# Nanobody substitutions against NAD+ synthetase

The target was the NH3-dependent NAD+ synthetase (nadE) of Coprothermobacter proteolyticus, an enzyme that catalyzes the last step of NAD+ biosynthesis.

Target sequence: MNTAMEETQRIEQFLRKALVSERKHGYLIGVSGGLDSAVVLKLLVQAVGKENVLGLILPDRDTEKKSTTLARSLLEQEKVPYKVISMTPLLRHLGVYKDMPLFLLPTRGLKESIVRRFYNDYTKKLNKPVFFAQWEEPPTQLPYFYEGIAYYRIKHRVRMATLYYYAEKNDYLLVGCTNLSERLIGFYVKYGDDVCDVAPIAHLYKTEVRQLSEYLSVPEDIRNRPPSPDLIPGITDEYSLGINYETLDQILAGLEEGKTAEDLKQLFPADIVELVINQVKFTQKLEGKPYMLKRA

Starting binder, a 124-residue nanobody (VHH): DVQLVESGGGLVQPGGSLRLSCAASGRTFSEYAVGWFRQAPGKEREFIGAISFSGDSTYYAVSEKGRFTISRDNSKNTLYLQMNSLRPEDTAVYYCAAEPGWYDLEDSSEYDYWGQGTLVTVSS

Structure prediction before any mutation:
């Protein structure tokens, strides 16, 4: 990564050029209360002005209240207009909330405890963190395994559909907030949060986005939060991955520099290095188009 | 859900002042932007102004600039409208309304929750 100043200027120019090239009037952004969307929001305001940015906050029943509060506070600080649209009625209508009896648990703390217990049990039975196991053929005896996958993935897809509706209503481009770390290991939902018109931080590791957040003066209460998709109670990015971003990004950066698996195993646990390398290879094969017959 | 109840309306002479209150109950009032609207007899509902969920931003209709001041006290779940230099044409039912965002503030369709209204009559 260039210096934070140089990288910011480069991204701002990219954002301005995209509007001209696509003949659009502004950007629509989903603001989650997390680090990545906060950084992208700051970049948008500096690049195209607050009046040409529209924020959407898309909570559902399981969204932590702090996430919505932080998103509102940031948008108000930046003086960006925004809408808050609950996804709960649509997700309820689809039947999503019936997949687990979390409504029987009286507090969020208890919900988080039970969800983490299932994740720990899955990790033991699958002998790897749940994120990595979802891409393999799991044992059929794991309760709620496929329901859990569908549960969190549909939320991203509902959010994606909502984001594009408002982008098109306003003749705006949809900006995505996925970073390079997430892209390389497939830590996104296909046809969900990976879908956008413009992806201004897709070339930056999570740890580099954190560096930009300091330069851009993103509020400390956002910068200090554990990264989380905030879709399932108690589940953060690093809890799902079983790896912190500092370690993940050092391995990914080593691979970019041409280090071999053996080089990396000198610095990091061998099982973690193999998990990451295998996942990067798998993700590269998944970024294709639908299977299609070639024209005869 | 948020429930909103206006109070403080009544009869006031031209040139006078009046402070309306909007008390909120139910879900957290502090999560909503809140606006004031009014409707004179036989007229369409008219936007007066709004204040953001934090209280840090206010927005006023051009016609009401300078005479009316919106404030909020989140510790009391209350919104206020201070009206000064009142005129007979300010006679209307005044409504408070809540919106979860900060968008298209003059459009009444953006507001999810509404009070029942309080009547303000300005006459000698």
């Amino acid at each position: 990564m260039n210096t934070a100043m140089e990288e910011t200027q480069r991204i701002e120019q990219f954002l301005r050029k995209a509007l001209v090239s696509e003949r659009k009037h502004g950007y629509l952004i989903g603001v989650s209360g997390g680090l990545d969307s906060a950084v992208v929001l700051k970049l948008l305001v500096q690049a195209v002005g607050k009046e040409n940015v529209l924020g959407l906050i898309l909570p559902d029943r399981d969204t932590e209240k702090k996430s919505t509060t932080l998103a509102r506070s940031l948008l108000e600080q930046e003086k960006v207009p925004y809408k808050v649209i609950s996804m709960t009625p649509l997700l309820r209508h689809l039947g999503v909330y019936k997949d687990m009896p979390l409504f029987l648990l009286p507090t969020r703390g208890l919900k988080e405890s039970i969800v983490r217990r299932f994740y720990n049990d899955y990790t033991k039975k699958l002998n790897k963190p749940v994120f990595f196991a979802q891409w393999e053929e799991p044992p059929t005896q794991l309760p709620y395994f496929y329901e859990g996958i569908a549960y969190y993935r549909i939320k991203h897809r509902v959010r994606m559909a909502t984001l594009y509706y408002y982008a098109e209503k306003n003749d705006y481009l949809l900006v995505g907030c996925t970073n390079l770390s997430e892209r390389l290991i497939g830590f996104y939902v296909k046809y969900g949060d990976d879908v956008c018109d413009v992806a201004p931080i897709a070339h930056l590791y999570k740890t580099e986005v954190r560096q930009l957040s300091e330069y851009l003066s993103v509020p400390e209460d956002i910068r200090n939060r554990p990264p989380s998709p905030d879709l399932i109670p108690g589940i953060t990015d690093e809890y799902s991955l079983g790896i912190n971003y500092e370690t993940l990004d050092q391995i990914l950066a080593g691979l970019e520099e041409g280090k071999t698996a053996e080089d990396l195993k000198q610095l990091f646990p061998a099982d973690i290095v193999e998990l990451v390398i295998n996942q990067v290879k798998f993700t590269q094969k998944l970024e294709g188009k639908p299977y299609m017959l070639k024209r005869a | 859900d948020v429930q909103l109840v206006e109070s403080g309306g009544g009869l006031v002479q031209p040139g006078g002042s009046l402070r309306l209150s909007c008390a909120a109950s139910g879900r957290t009032f502090s999560e909503y932007a809140v606006g004031w609207f009014r409707q004179a007899p036989g007229k369409e509902r008219e936007f007066i102004g709004a204040i953001s969920f934090s209280g840090d931003s206010t927005y006023y209709a051009v016609s009401e600039k300078g005479r009316f001041t919106i404030s909020r006290d989140n510790s009391k779940n209350t919104l206020y409208l201070q009206m000064n230099s009142l005129r007979p044409e300010d006679t209307a039912v005044y409504y408070c309304a809540a919106e979860p965002g900060w968008y298209d503030l003059e459009d009444s369709s953006e507001y999810d929750y509404w009070g029942q209204g309080t009547l303000v009559t300005v006459s000698s």

The site on the target comprised helix residues K65, R72, S73, E76 and N170, strand residues L54, Y82, K83 and V84, and loop residues K79 and P81. In the starting model, the binder's CDR1 lay against target R72, its CDR2 gathered around target E76, and its CDR3 ran along the Y82 to V84 strand. Numbering is sequential along each chain and follows no antibody scheme. All structures and outcomes were computed, and none was measured by experiment.

## Trial 1: F53Y and D56R

The CDR2 substitutions F53Y and D56R were predicted to be severely damaging relative to the starting design. Binder F53 had rested against target R72, S73 and E76, while binder D56 had no consistent partner. The variant could not be placed reliably on the target, so its contacts offered no explanation, and neither substitution could be blamed alone. Both were dropped.

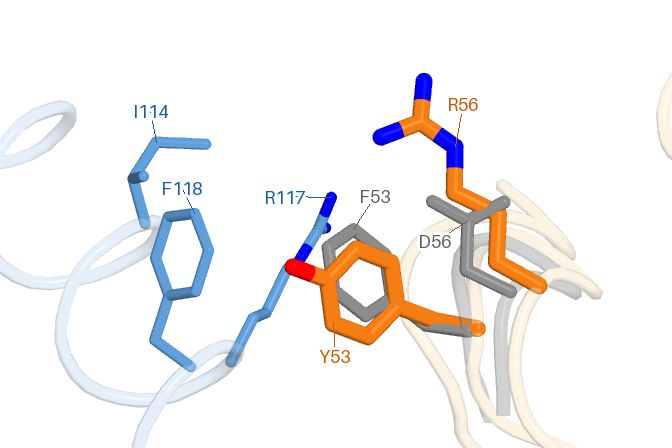
F53Y and D56R with target I114, R117 and F118, the old binder overlaid on the new pose, with old side chains gray, new ones orange and target residues blue. The close-ups each come from a single predicted structure, whose polar contacts are dashed; the text goes by what most predictions agree on, which may be fewer bonds.

## Trial 2: Y32D and F53Y

Pairing Y32D in CDR1 with F53Y was strongly disfavored by the calculation. Binder Y32 had made no lasting contact with the target, yet the variant had no dependable binding mode. Exchanging an aromatic ring for a small charged group may have disturbed the binder's own loop packing, although that effect was not isolated. The starting design was retained.

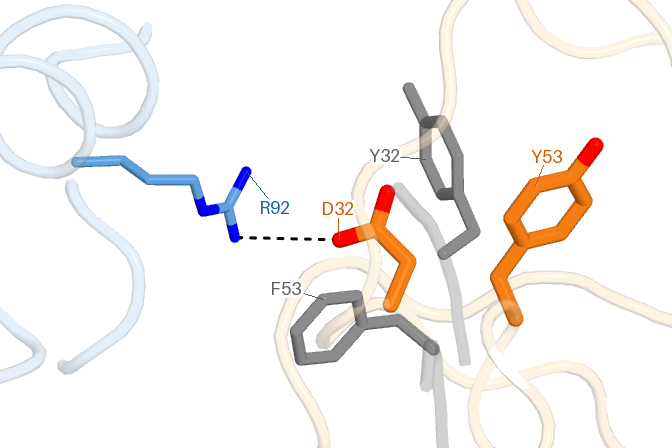
F53Y and Y32D with target R92, the old binder overlaid on the new pose.

## Trial 3: F53Y and D56E

With F53Y and D56E, predicted affinity rose. Binder Y53 stayed against target R72 and E76, and in place of packing on S73 it formed a hydrogen bond to that residue's backbone. Tyrosine plausibly suited this polar helix face because it keeps the ring and adds a hydroxyl. Binder E56 came close to the like charge of target E76, which would not ordinarily help.

The new hydrogen bond was a possible source of the gain, but F53Y had also been in both disfavored variants, so the credit belonged to the pair. This became the best design so far.

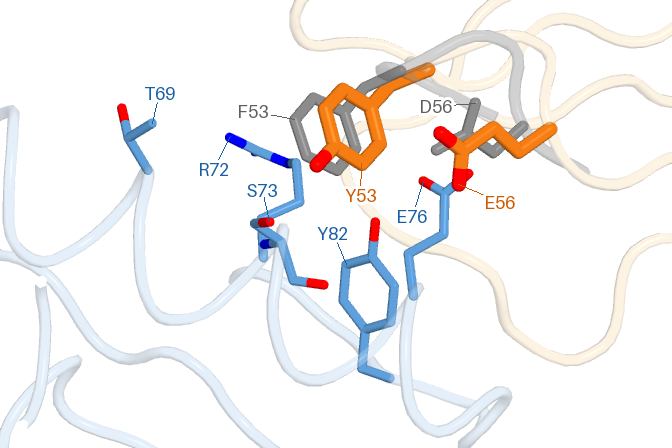
F53Y and D56E with target T69, R72, S73, E76 and Y82.

## Trial 4: E56D and E106Y

E56D, combined with E106Y in CDR3, was predicted to destabilize the complex greatly. The first substitution shortened the acidic side chain near target E76, and the second removed a charge from a position with no regular target contact. No trustworthy pose emerged, leaving the cause unresolved, and neither change was kept.

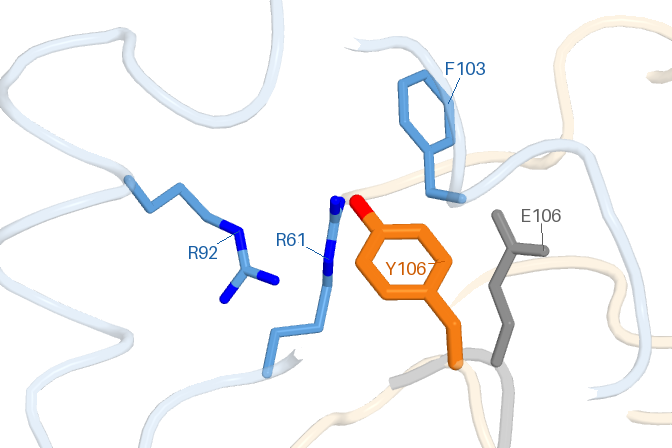
E106Y with target R61, R92 and F103, the old binder overlaid on the new pose.

## Trial 5: E56D and S108A

Predicted affinity fell sharply with E56D and S108A. Binder S108, in CDR3, had not been engaged with the target, and the variant's placement was again uncertain. Sharing E56D with the previous trial suggested that aspartate was poorly accommodated in this background. The starting design had docked with D56, however, so this was no general rule. The design from trial 3 stood.

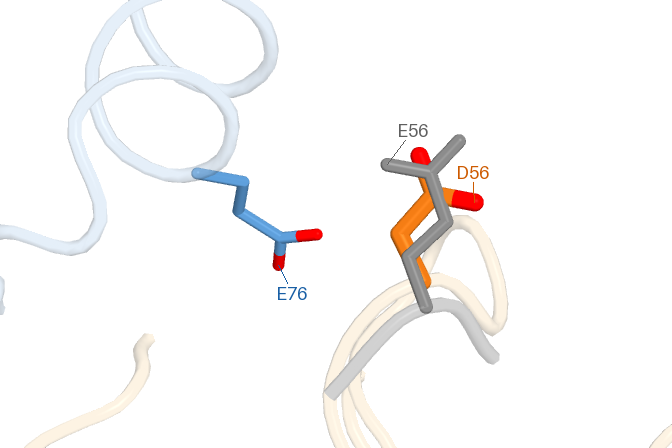
E56D with target E76.

## Trial 6: R27F, S30D, E99Q and P100E

R27F and S30D in CDR1, together with E99Q and P100E in CDR3, were predicted to be advantageous. Binder P100 had packed against target V84 and hydrogen-bonded through its backbone to target R72. E100 kept the packing, formed a salt bridge with R72 and made a backbone-to-backbone hydrogen bond with V84. Glutamate offers both a charge complementary to arginine and the backbone NH that proline lacks. Nearby, binder E31 traded its backbone hydrogen bond to R72 for packing against it.

Binder positions 27, 30 and 99 had no persistent target contact before or after. P100E was therefore the likeliest contributor, though it was never tested alone. All four substitutions were carried forward.

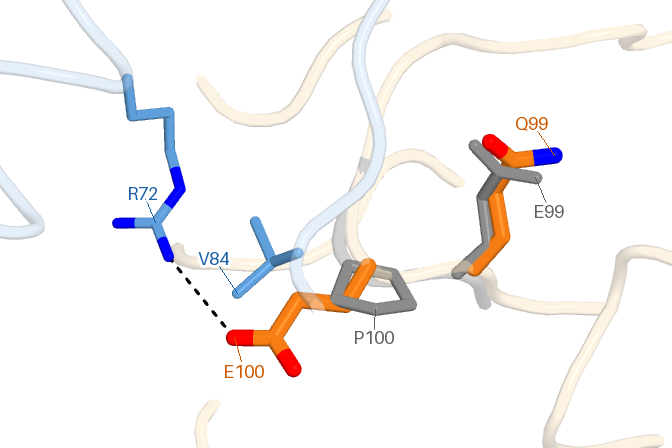
P100E and E99Q with target R72 and V84.

## Trial 7: Y111F

Y111F in CDR3 was predicted to be tolerated, with essentially no change. Neither ring engaged the target consistently, which fit the hydroxyl being dispensable. Hydrogen bonds appeared from the backbone of binder E31 to target R72 and from binder S57 to target E76, but they brought no evident benefit. The best design so far kept Y111.

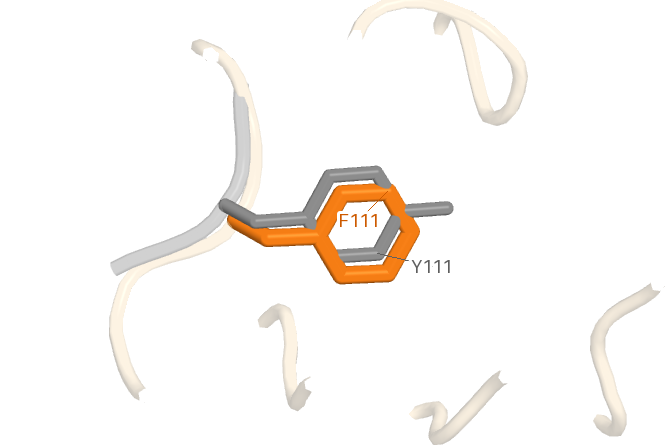
Y111F, with no target residue near enough to be drawn.

## Trial 8: E110W

The calculation strongly disfavored E110W in CDR3. Binder E110 had formed a salt bridge with target K83, whereas tryptophan only lay against that lysine. Farther away, the salt bridge from binder E31 to target K65 and the hydrogen bond from binder S54 to target E76 were lost. Binder S57 gained a hydrogen bond to target K79, and binder E56 no longer sat close to E76, but these changes did not compensate.

As a single substitution, this tied the loss to position 110. The likely reading was that K83 needed a charged partner, though the bulky ring may also have shifted the binder. E110 was retained.

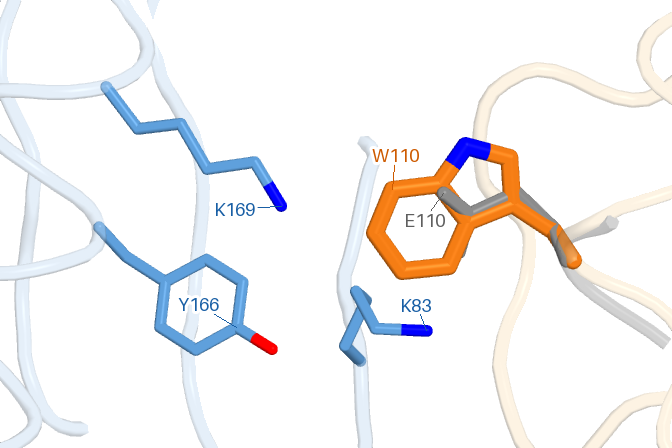
E110W with target K83, Y166 and K169.

## Trial 9: T28N, E56G and D112R

T28N, E56G and D112R were together predicted to stabilize the complex slightly. Glycine at binder position 56 only grazed target E76 and removed the carboxylate that had been beside it. Binder positions 28 in CDR1 and 112 in CDR3 had no settled target contact in either form. Relief of charge repulsion was a reasonable but unproven explanation, especially as E56 had itself arrived in a favored pair. The variant became the best design so far.

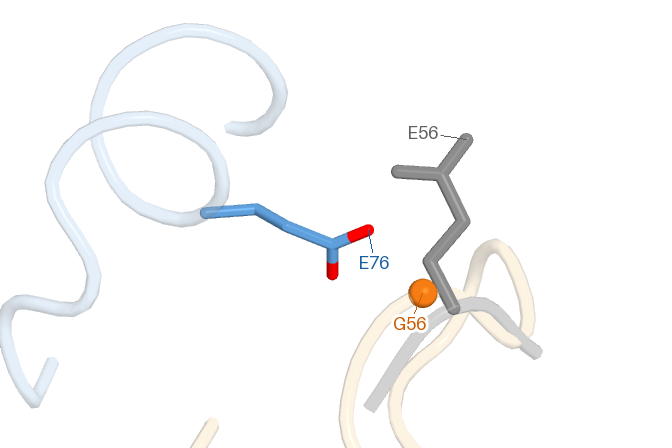
E56G with target E76.

## Trial 10: N28T, G56D and Y111W

Predicted affinity fell slightly with N28T, G56D and Y111W. Binder D56, like the glycine before it, made only marginal contact with target E76, and binder T28 and W111 found no stable partners. Binder Y53 lost its hydrogen bond to the target S73 backbone, and binder S54 lost its bond to E76 while S57 gained one. Returning an acid near E76 may have unsettled CDR2, but the other substitutions could also have contributed. None was kept.

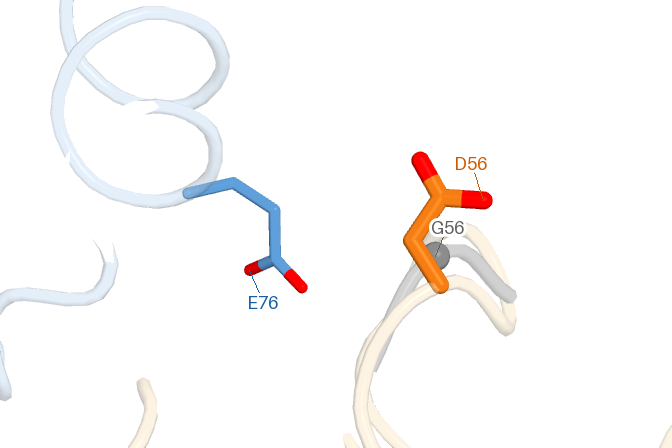
G56D with target E76.

## Trial 11: V34A and Y111F

V34A in CDR1 with Y111F left predicted affinity about where it was. Neither position held a regular contact with the target. Binder E31 regained its backbone hydrogen bond to target R72, while binder Y103 lost a hydrogen bond to target N170. These shifts may have offset each other or simply mattered little. The design from trial 9 remained in place.

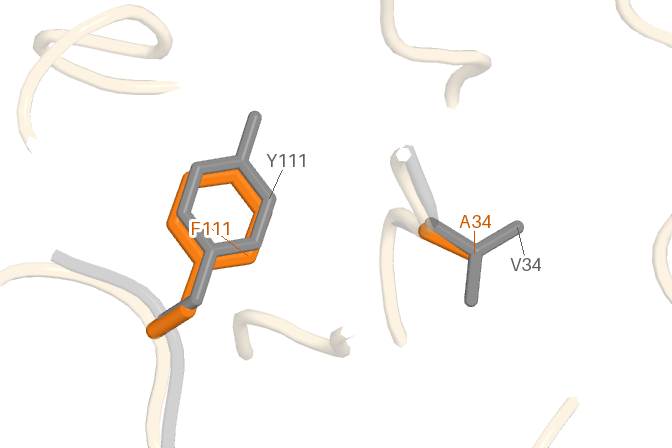
V34A and Y111F, with no target residue near enough to be drawn.

## Trial 12: G56N and G101Y

The combination of G56N and G101Y was predicted to be highly damaging. Binder G56 had brushed target E76, and binder G101 in CDR3 had lightly contacted target Y82 and K83. The variant yielded no credible pose. A tyrosine might not fit where CDR3 ran close to the target strand, or either loop might have relied on glycine's flexibility, but the trial could not separate these ideas. Both glycines stayed.

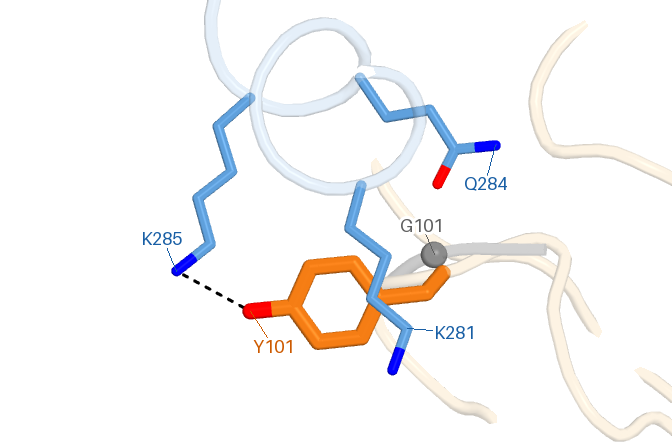
G101Y with target K281, Q284 and K285, the old binder overlaid on the new pose.

## Trial 13: S108R and Y111F

S108R with Y111F was neither favored nor disfavored by the calculation. Both binder positions remained without firm target contacts. The hydrogen bond from binder Y103 to target N170 again disappeared at no apparent cost, suggesting that it contributed little. The substitutions were not carried forward.

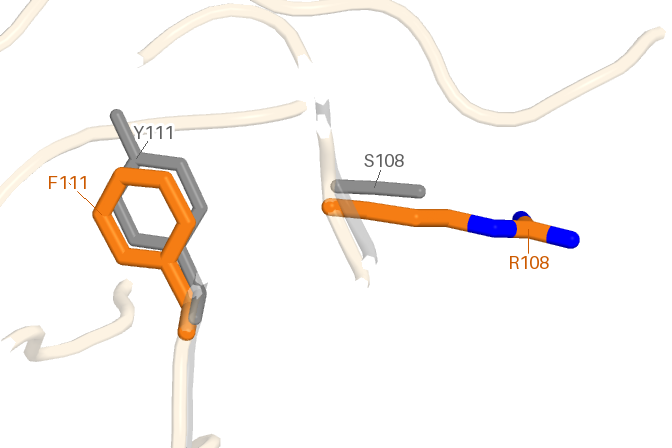
S108R and Y111F, with no target residue near enough to be drawn.

## Trial 14: Y103Q

Y103Q alone was predicted to destabilize the complex severely. Binder Y103 had nestled against target L54 and K83 and hydrogen-bonded to N170, and with glutamine the binder could no longer be positioned with confidence. Because loss of the N170 bond had been tolerated earlier, the ring was probably what mattered. Glutamine can form hydrogen bonds, but it lacks a broad face to cover a leucine and the aliphatic stem of a lysine. Y103 was kept.

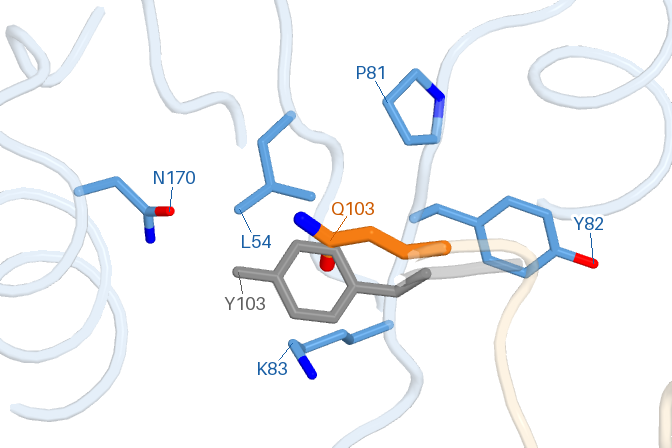
Y103Q with target L54, P81, Y82, K83 and N170.

## Final design and interface preferences

The best design overall came from trial 9. It differed from the start by R27F, T28N, S30D, F53Y, D56G, E99Q, P100E and D112R. The calculation strongly favored it over the starting design, although confidence in its modelled interface was only moderate.

Final sequence: DVQLVESGGGLVQPGGSLRLSCAASGFNFDEYAVGWFRQAPGKEREFIGAISYSGGSTYYAVSEKGRFTISRDNSKNTLYLQMNSLRPEDTAVYYCAAQEGWYDLEDSSEYRYWGQGTLVTVSS

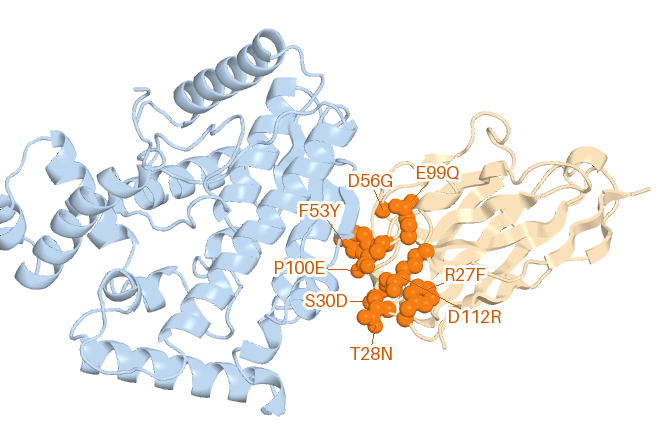
The whole final complex, with the target pale blue, the binder pale orange and the side chains that differ from the start as orange spheres.

The predictions favored a binder that met the target's basic residues with acids: binder E110 with K83, E100 with R72 and E31 with K65. They also favored aromatic CDR3 residues along the strands, with binder Y103 over target L54 and K83, and binder W102 packing against target Y82 and pairing with its backbone. On the helix, the favored arrangement placed binder Y53 against target R72 and E76, with the small hydroxyl side chains of binder S52 and S54 bonding to E76. Single substitutions directly supported E110 and Y103. Y53 and E100 arrived alongside other changes, and E31, S52, S54 and W102 were never varied.

The predictions argued against trading the acid at binder position 110 for a bulky ring, or the ring at 103 for a polar amide. More tentatively, they favored keeping glycine at 101 and a small, uncharged residue at 56 beside target E76.